Side-chain changes in a minibinder for a bacterial ArsR-type protein

The target was a bacterial HTH arsR-type domain-containing protein.

Target sequence: MSKQDVCQISCVHEEKVSRIKETLFTHNTLDVAKIFKALADDTRIKIAYILALEEELCVCDIAAIIDASTATTSHHLRLLRKMGLTKYRKEGKQVYYSLDDDHVKDLIKIAFEHQQEINNRLAEEVVKS

Starting binder sequence: GYPYYGFGMADFLDAFDDYQDEVLEARRRRRGDRDRRRARRRFRRILRAGARTATDDDLDDLDDLLSLTDEDLDALENDFESDYDDIFQ

Backbone model:
């Protein structure tokens, strides 16, 4: 039985590939992808960002800041919460949201910092051209 | 006792979570449209009952919720379903 016409061993570093595959398969990458799907929304990114700026915010203040209804805001906050990106605490009749931990806060901050670097590069190209 | 804990945002969020779950569950049923409308009616009933027990301060927080039209809720329920599918599917 002849081999298929595929890339031969010279394209594949067998020991490195095996090691990396073992590490990769220790993760549920579909679950990690869902985190980014939850953040792939303009409203949800706004919520995550303002919660990265403040320790916590009540739901009504979040709605006011992002210029959305309380119902829309609550919907998005619940989606983020189901993905472990936000949490809340109840105090009497009020509800206060925050980012789940410093890892989530850092993720959001890095995304905004990287986008700003891209914007700065584009602005420099316009000025120099 | 003293009724210092009338209906507020925490009560709304509990009702809203149940409402969302009912809407998402309804799409698995043969009579999904009927179940969806029932979920909306229950949600509205809870909000209206809560408004009668809410303090003036809590009513300010609830005002835009009490003004939701059927069109607003149609859009919201569609967002429940599409966002849930996009993230959790």

All structures and effects described here were computed by prediction, and none was confirmed by experiment.

1. Tyr5→Ile/Asp83→Glu. The binder's loop residue Tyr5 had no steady contact. Asp83, in helix 4, formed a salt bridge with the target's Arg44, hydrogen-bonded to His75 and packed against His75 and Leu79. The predicted effect was negative, and the starting sequence remained the working design. Ile5 only grazed target Lys93. Glu83 kept the polar bonds but lost the His75 packing and lay near the like-charged target Asp41, so the longer acid may have fitted this site less well.

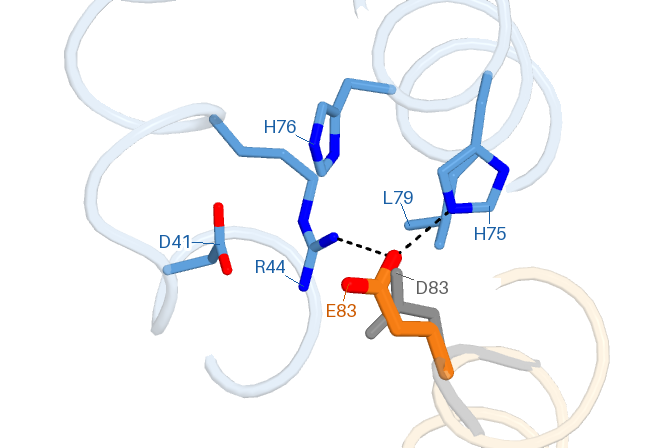
Asp83→Glu near target Asp41, Arg44, His75 and Leu79, with the old side chain gray, the new one orange and target residues blue. Dashes in these pictures mark polar contacts in a single prediction; the description keeps to bonds found in a majority of the models.

2. Asp11→Glu/Ala54→Thr/Ile87→Phe. In the binder, Asp11 of helix 1 paired with target Lys93, loop residue Ala54 had no stable partner, and Ile87 of helix 4 rested on target Lys37, Ala38, Leu79 and Met83. The modelled interface deteriorated. Glu11 kept the salt bridge, Thr54 stayed free and Phe87 reached the same patch, while binder Phe12, Asp61 and Leu65 lost some packing. The bulkier ring may have shifted the binder, though the contacts gave no clear cause.

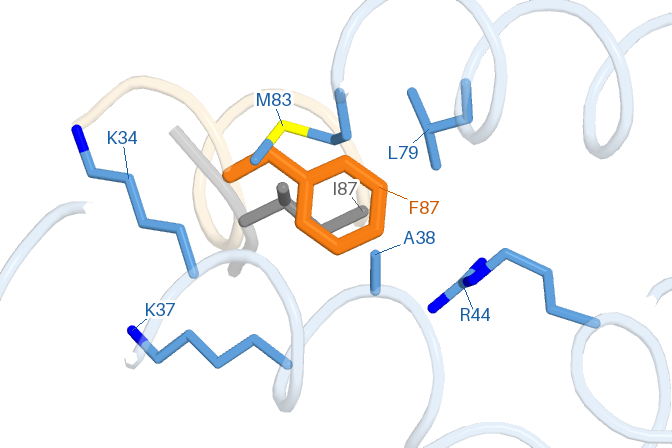
Ile87→Phe among target Lys37, Ala38, Leu79 and Met83.

3. Asp61→His/Ile87→Leu/Phe88→Ile. Binder Asp61, in helix 3, lay against target Cys60, while Ile87 and Phe88 both touched target Met83. This variant had a negative predicted effect. His61 hardly reached Cys60, Leu87 kept its partners except Met83, and Ile88 moved to target Leu79 and Lys82. Both replacements in helix 4 were hydrophobic, yet neither covered the methionine, which suggested that shape mattered there too.

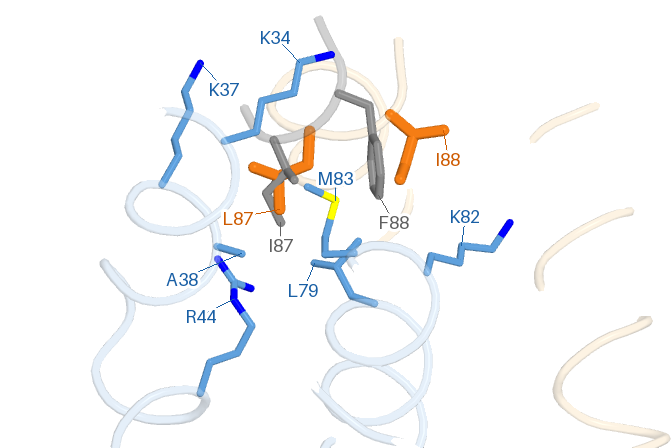
Ile87→Leu/Phe88→Ile beside target Lys37, Ala38, Leu79, Lys82 and Met83.

4. Asp21→Leu/Leu65→Phe/Phe88→His. The binder's Asp21, in helix 1, made a salt bridge with target Arg78. Leu65, in helix 3, packed against target Thr70 and Ala71, and Phe88 against Met83. The modelled interface deteriorated sharply. Phe65 kept the leucine's partners, but Leu21 could not pair with the arginine, and His88 left Met83 to brush target Lys34. The lost charge pair and the lost hydrophobic cover could each have contributed.

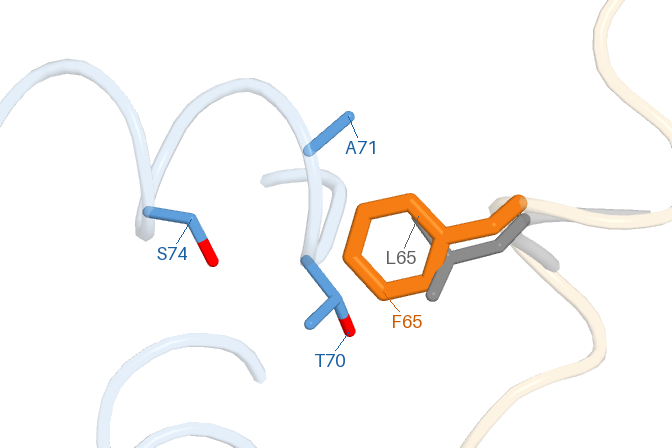
Leu65→Phe beside target Thr70, Ala71 and Ser74.

5. Phe16→Tyr/Asp21→Glu. Binder Phe16, in helix 1, lay across target Ala71, Ser74 and His75, and Asp21 paired with Arg78. Together the changes had a negative predicted effect. Tyr16 retained the packing and added a hydrogen bond to the Ala71 backbone, and Glu21 preserved the salt bridge. Binder Asp17, however, lost its packing and backbone hydrogen bond with Arg78, so these conservative changes may have disturbed the arrangement around that arginine.

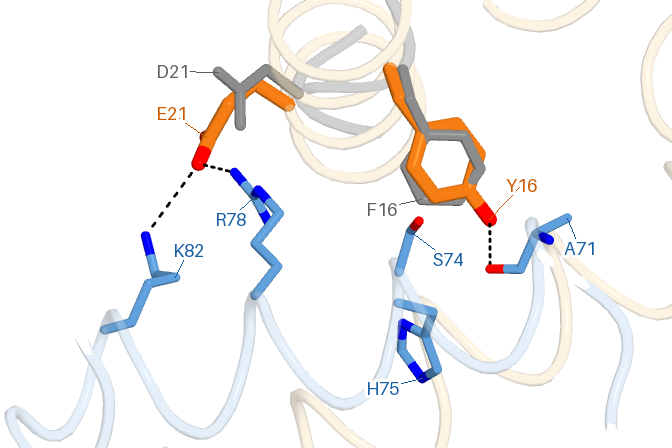
Phe16→Tyr/Asp21→Glu facing target Ala71, Ser74, His75 and Arg78.

6. Tyr5→Pro/Leu24→Ile/Asp79→Leu. Neither Tyr5 nor Leu24, in the binder's helix 1, had a lasting contact, and Asp79 in helix 4 only skimmed target His75. The predicted effect was neutral, and the changes were not kept. Pro5 and Ile24 also lacked partners, while Leu79 packed against His75. That packing may have added little because binder Phe16 and Phe80 already flanked the histidine.

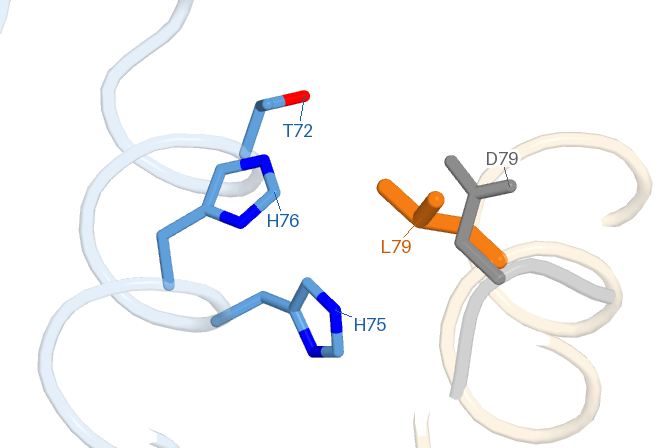
Asp79→Leu near target Thr72, His75 and His76.

7. Met9→Arg/Asp83→Trp. Binder Met9, in helix 1, packed against target Val59 and Thr70 and made a backbone-to-backbone hydrogen bond with Lys93. Asp83 engaged target Arg44, His75 and Leu79. The predicted effect was strongly negative. The binder could not be placed reliably, so no new contacts could be read. A charge on a largely nonpolar patch and a large ring in place of a small paired acid were both plausible causes.

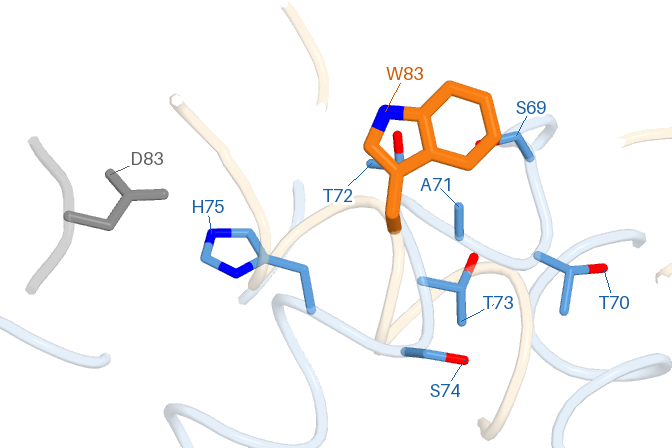
Asp83→Trp, overlaid on the working design's pose, with target Ser69 through His75.

8. Asp11→Tyr/Leu68→Trp/Ile87→His. Binder Asp11 paired with target Lys93, loop residue Leu68 grazed Ala71, and Ile87 occupied the patch around Ala38 and Leu79. The modelled interface deteriorated severely, leaving the binder's position uncertain. A polar histidine probably suited that patch poorly, but the removed acid or the bulky tryptophan could also have been responsible.

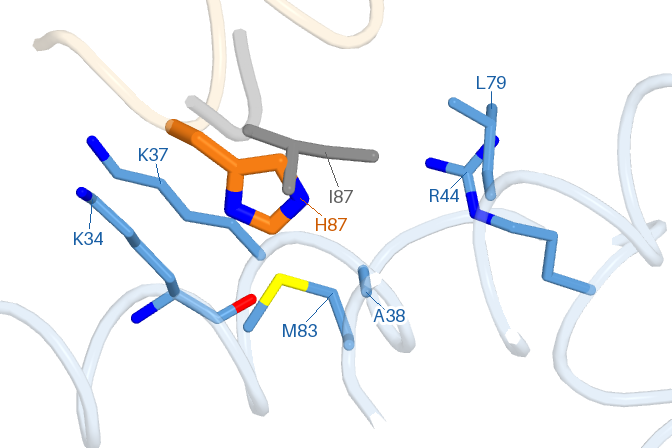
Ile87→His, superimposed on the working design's pose, near target Lys37, Ala38, Leu79 and Met83.

9. Phe16→Gln/Asp61→Phe/Asp64→Glu. Binder Phe16 covered target Ala71, Ser74 and His75. In helix 3, Asp61 touched target Cys60 and Asp64 hydrogen-bonded to Thr70. The modelled interface was essentially unchanged, and the working design stood. Gln16 gave up His75 but still packed against Ala71 and hydrogen-bonded to its backbone and to Ser74. Phe61 lay on Cys60, and Glu64 kept the Thr70 bonds while reaching target Ser69. The new polar bonds may have offset the missing ring.

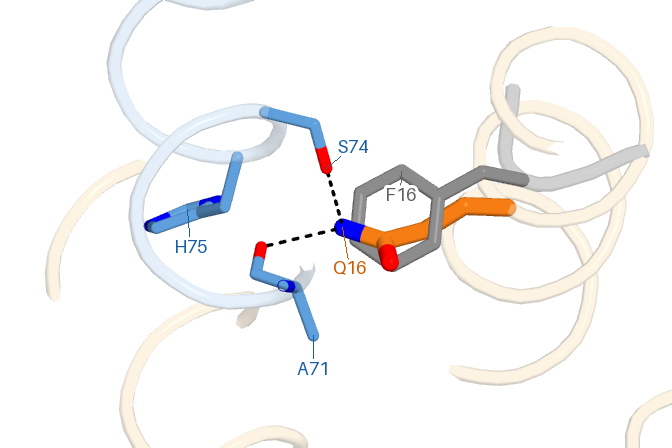
Phe16→Gln beside target Ala71, Ser74 and His75.

10. Asp61→Phe/Tyr84→Glu. Binder Asp61 rested on target Cys60, and Tyr84, in helix 4, made only glancing contact with target Lys82. The predicted effect was positive, and this variant became the working design. Glu84 formed a salt bridge with Lys82, while Phe61 lightly touched Cys60 and Thr70. Elsewhere, binder Met9 gained target Val95 and Thr55 bonded to Lys93, although Gln20 lost its bond to Arg78. The new charge pair was a likely contributor, but its share could not be separated from that of Phe61.

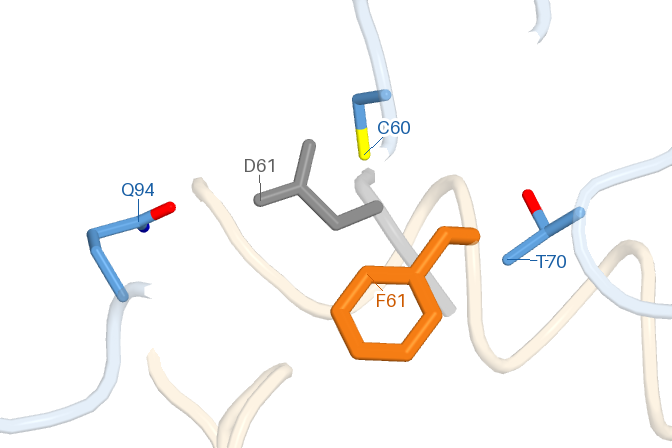
Asp61→Phe near target Cys60, Thr70 and Gln94.

11. Asp21→Ser/Glu84→Lys. These binder acids formed salt bridges with target Arg78 and Lys82, respectively. The modelled interface deteriorated markedly. Ser21 scarcely reached Arg78, Lys84 found no stable partner, and binder Asp17 lost its salt bridge with target Arg81. Removing one acid and reversing the charge of another probably spoiled the match to this basic stretch of target helix.

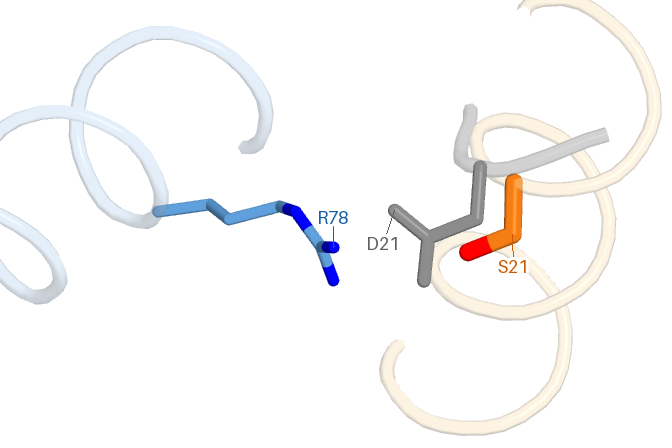
Asp21→Ser opposite target Arg78.

12. Asp14→Tyr/Asp83→Asn/Phe88→Ala. Binder Asp14, in helix 1, paired with target Lys90. Asp83 paired with Arg44, although it now lay near target Asp41 as well, and Phe88 covered Lys82 and Met83. A large negative effect was predicted. Tyr14 and Ala88 made no steady contacts, and Asn83 kept the His75 bond and Leu79 packing but lost the salt bridge. Any relief of repulsion from Asp41 apparently fell well short of the combined losses.

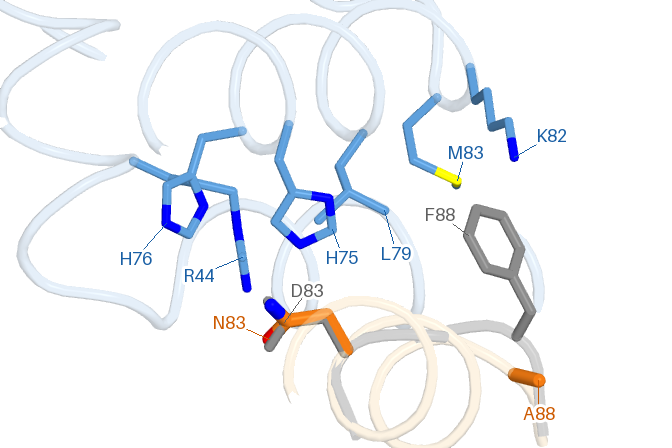
Asp83→Asn/Phe88→Ala with target Arg44, His75, Leu79, Lys82 and Met83.

13. Gly6→Gln/Gln20→Ile. The binder's loop residue Gly6 brushed target Lys93, and Gln20, in helix 1, hydrogen-bonded to target His75. Here the modelled interface deteriorated greatly. Gln6 remained marginal, and Ile20 packed against target Arg78 with no means of bonding to His75. Binder Thr55 and Asp58 also lost their polar links to Lys93. Position 20 may need a polar tip, though replacing the flexible glycine could also have unsettled the region around Lys93.

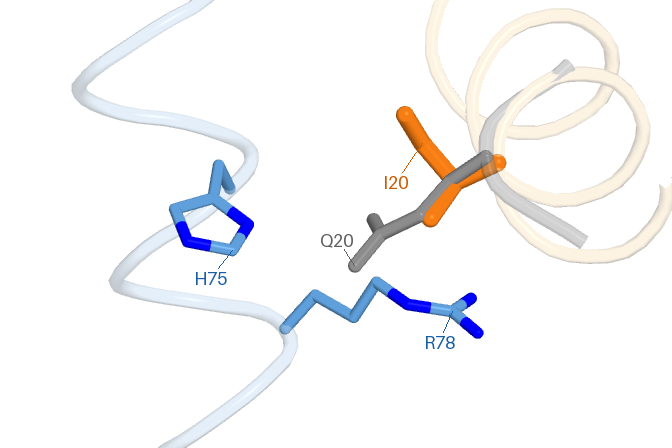
Gln20→Ile near target His75 and Arg78.

14. Asp17→Glu/Asp57→Glu/Leu65→Val. Binder Asp17, in helix 1, formed salt bridges with target Arg78 and Arg81 and also met Arg78 through packing and a backbone hydrogen bond. In helix 3, Asp57 had no steady partner and Leu65 lay on target Ala71. The modelled interface improved, and all three changes entered the working design. Glu17 kept the same interactions, Glu57 stayed free, Val65 only skimmed Thr70 and Ala71, and binder Gln20 regained its bond to Arg78. These contacts explained little of the gain, though glutamate's longer reach or greater helix propensity may have helped.

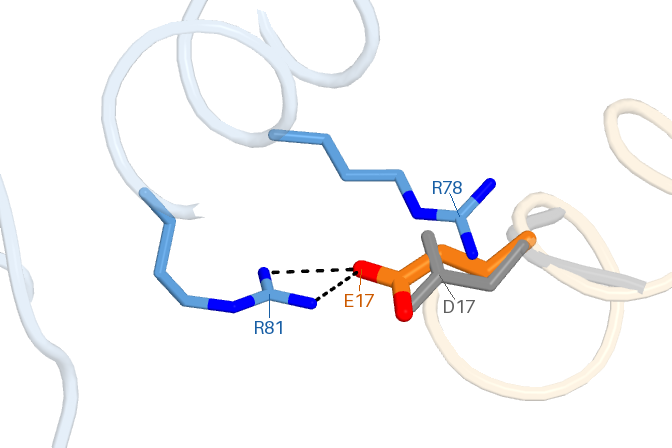
Asp17→Glu facing target Arg78 and Arg81.

15. Gln20→Glu/Leu68→Tyr. Binder Gln20 hydrogen-bonded to target His75 and Arg78, and Leu68 lightly touched Ala71. The predicted effect was negligible, so neither change was adopted. Glu20 kept the His75 bond and made a salt bridge with Arg78, while Tyr68 bonded to target Ser69 and packed against Ala71. With binder Glu17 and Asp21 already paired to Arg78, another acid may have had little to offer.

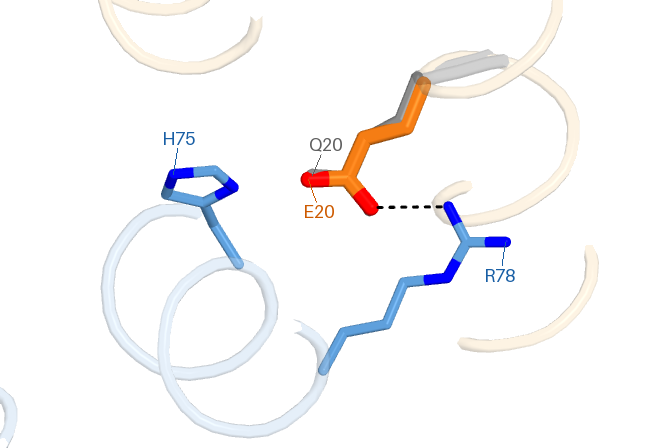
Gln20→Glu beside target His75 and Arg78.

16. Gly8→Ser/Asp64→Glu/Leu73→Phe. Binder Gly8, in a loop, grazed target Lys93. Asp64 by now had no stable contact, nor did Leu73 in helix 4. The modelled interface stayed about level, and the working design was retained. Ser8 packed against Lys93, Glu64 reached target Ser69 and hydrogen-bonded to Thr70, and Phe73 stayed free. Binder Met9 lost Thr70 and Ala10 lost Lys93, so gains and losses may have cancelled.

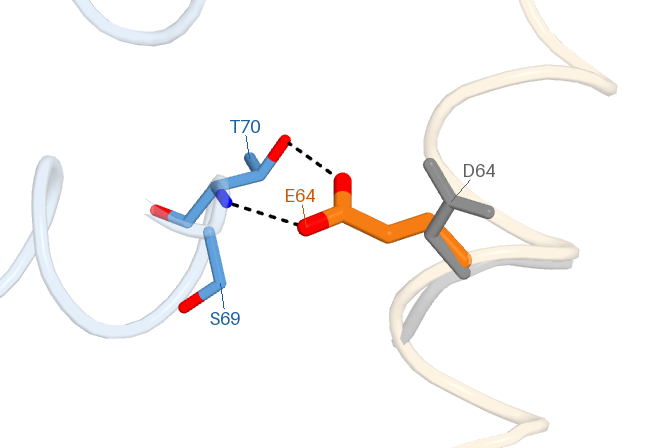
Asp64→Glu near target Ser69 and Thr70.

17. Leu13→Asn/Leu76→Asp/Gln89→Leu. Binder Leu13, in helix 1, packed against Val95 on a target strand. Leu76, in helix 4, brushed target Ala71 and Thr72, and the terminal Gln89 brushed Lys37. The predicted effect was heavily negative, and no dependable placement of the binder emerged. Making both leucines polar probably removed hydrophobic packing against the target and perhaps within the binder itself.

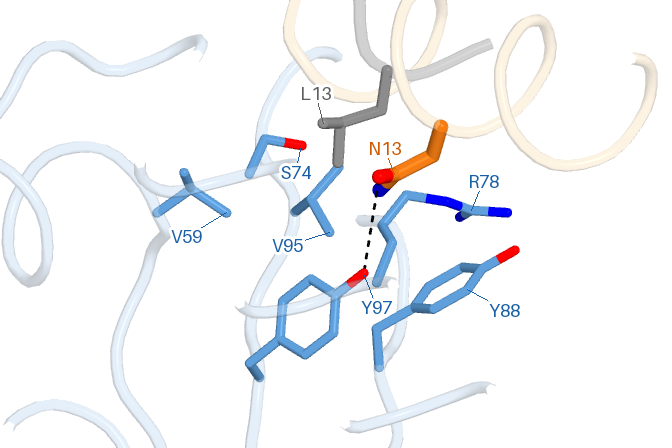
Leu13→Asn among target Val59, Ser74, Arg78, Tyr88, Val95 and Tyr97.

18. Phe16→Val/Leu76→Val. Binder Phe16 spanned target Ala71, Ser74 and His75, while Leu76 lay at the edge of Ala71 and Thr72. The modelled interface deteriorated substantially. Val16 only grazed Ala71 and Ser74, Val76 only grazed Thr72, and binder Gln20 lost its His75 bond. Valine offered neither the ring's coverage nor the hydrogen bonds that glutamine had made at position 16, and both short side chains probably left gaps.

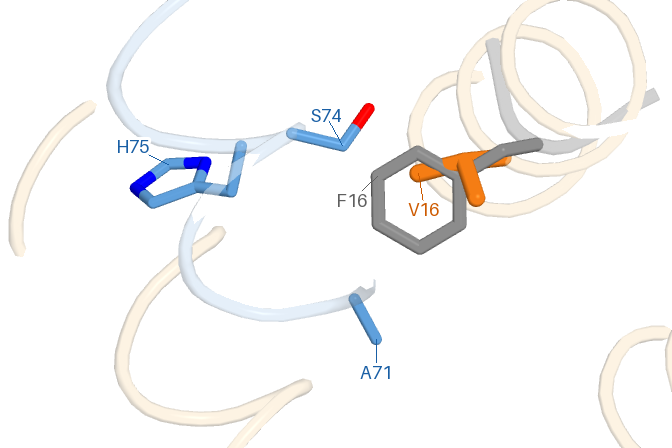
Phe16→Val opposite target Ala71, Ser74 and His75.

The best design overall was variant 14, which carried Asp17→Glu/Asp57→Glu/Asp61→Phe/Leu65→Val/Tyr84→Glu relative to the start. Its modelled interface was better than the starting one and was predicted with confidence.

Final binder sequence: GYPYYGFGMADFLDAFEDYQDEVLEARRRRRGDRDRRRARRRFRRILRAGARTATDEDLDFLDDVLSLTDEDLDALENDFESDEDDIFQ

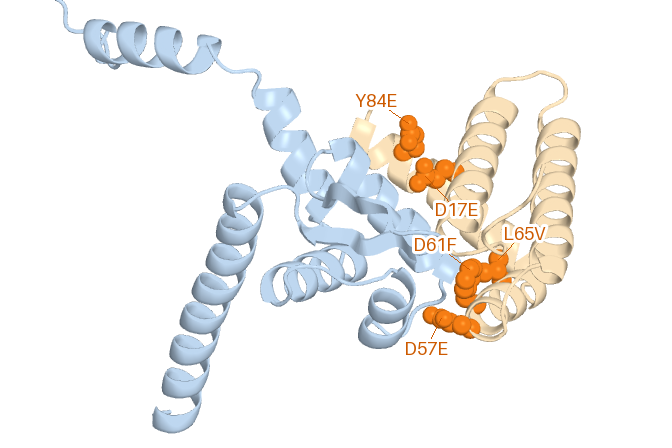
The final complex, with the target pale blue, the binder pale orange and the side chains that differ from the start as orange spheres.

Because the changes came in groups, the preferences at single positions remained inferences. The predictions favored binder acids opposite the target's basic residues: Asp14 at Lys90, Glu17 at Arg78 and Arg81, Asp21 at Arg78, Asp83 at Arg44 and Glu84 at Lys82. At binder position 20 they favored glutamine or glutamate, able to bond to target His75 and Arg78. Target Lys93 was held by the backbone of binder Met9 and Ala10, together with Thr55 and Asp58.

They also favored well-fitted hydrophobic side chains on the binder: Met9 and Leu13 around target Val95, Phe80 on His75, Ile87 on the Ala38, Leu79 and Met83 patch, and Phe88 on Lys82 and Met83. Binder position 16 appeared to need a side chain long enough to engage target Ala71 and Ser74, with phenylalanine retained and glutamine tolerated in one combination. The predictions argued against removing or reversing the acids at 14, 21, 83 and 84, putting polar side chains at 9, 13, 87 or 88, shrinking 16 to valine, and altering the shape of Asp83 or Ile87. Variants that added contacts from binder positions 64, 68 or 79 brought no net predicted gain.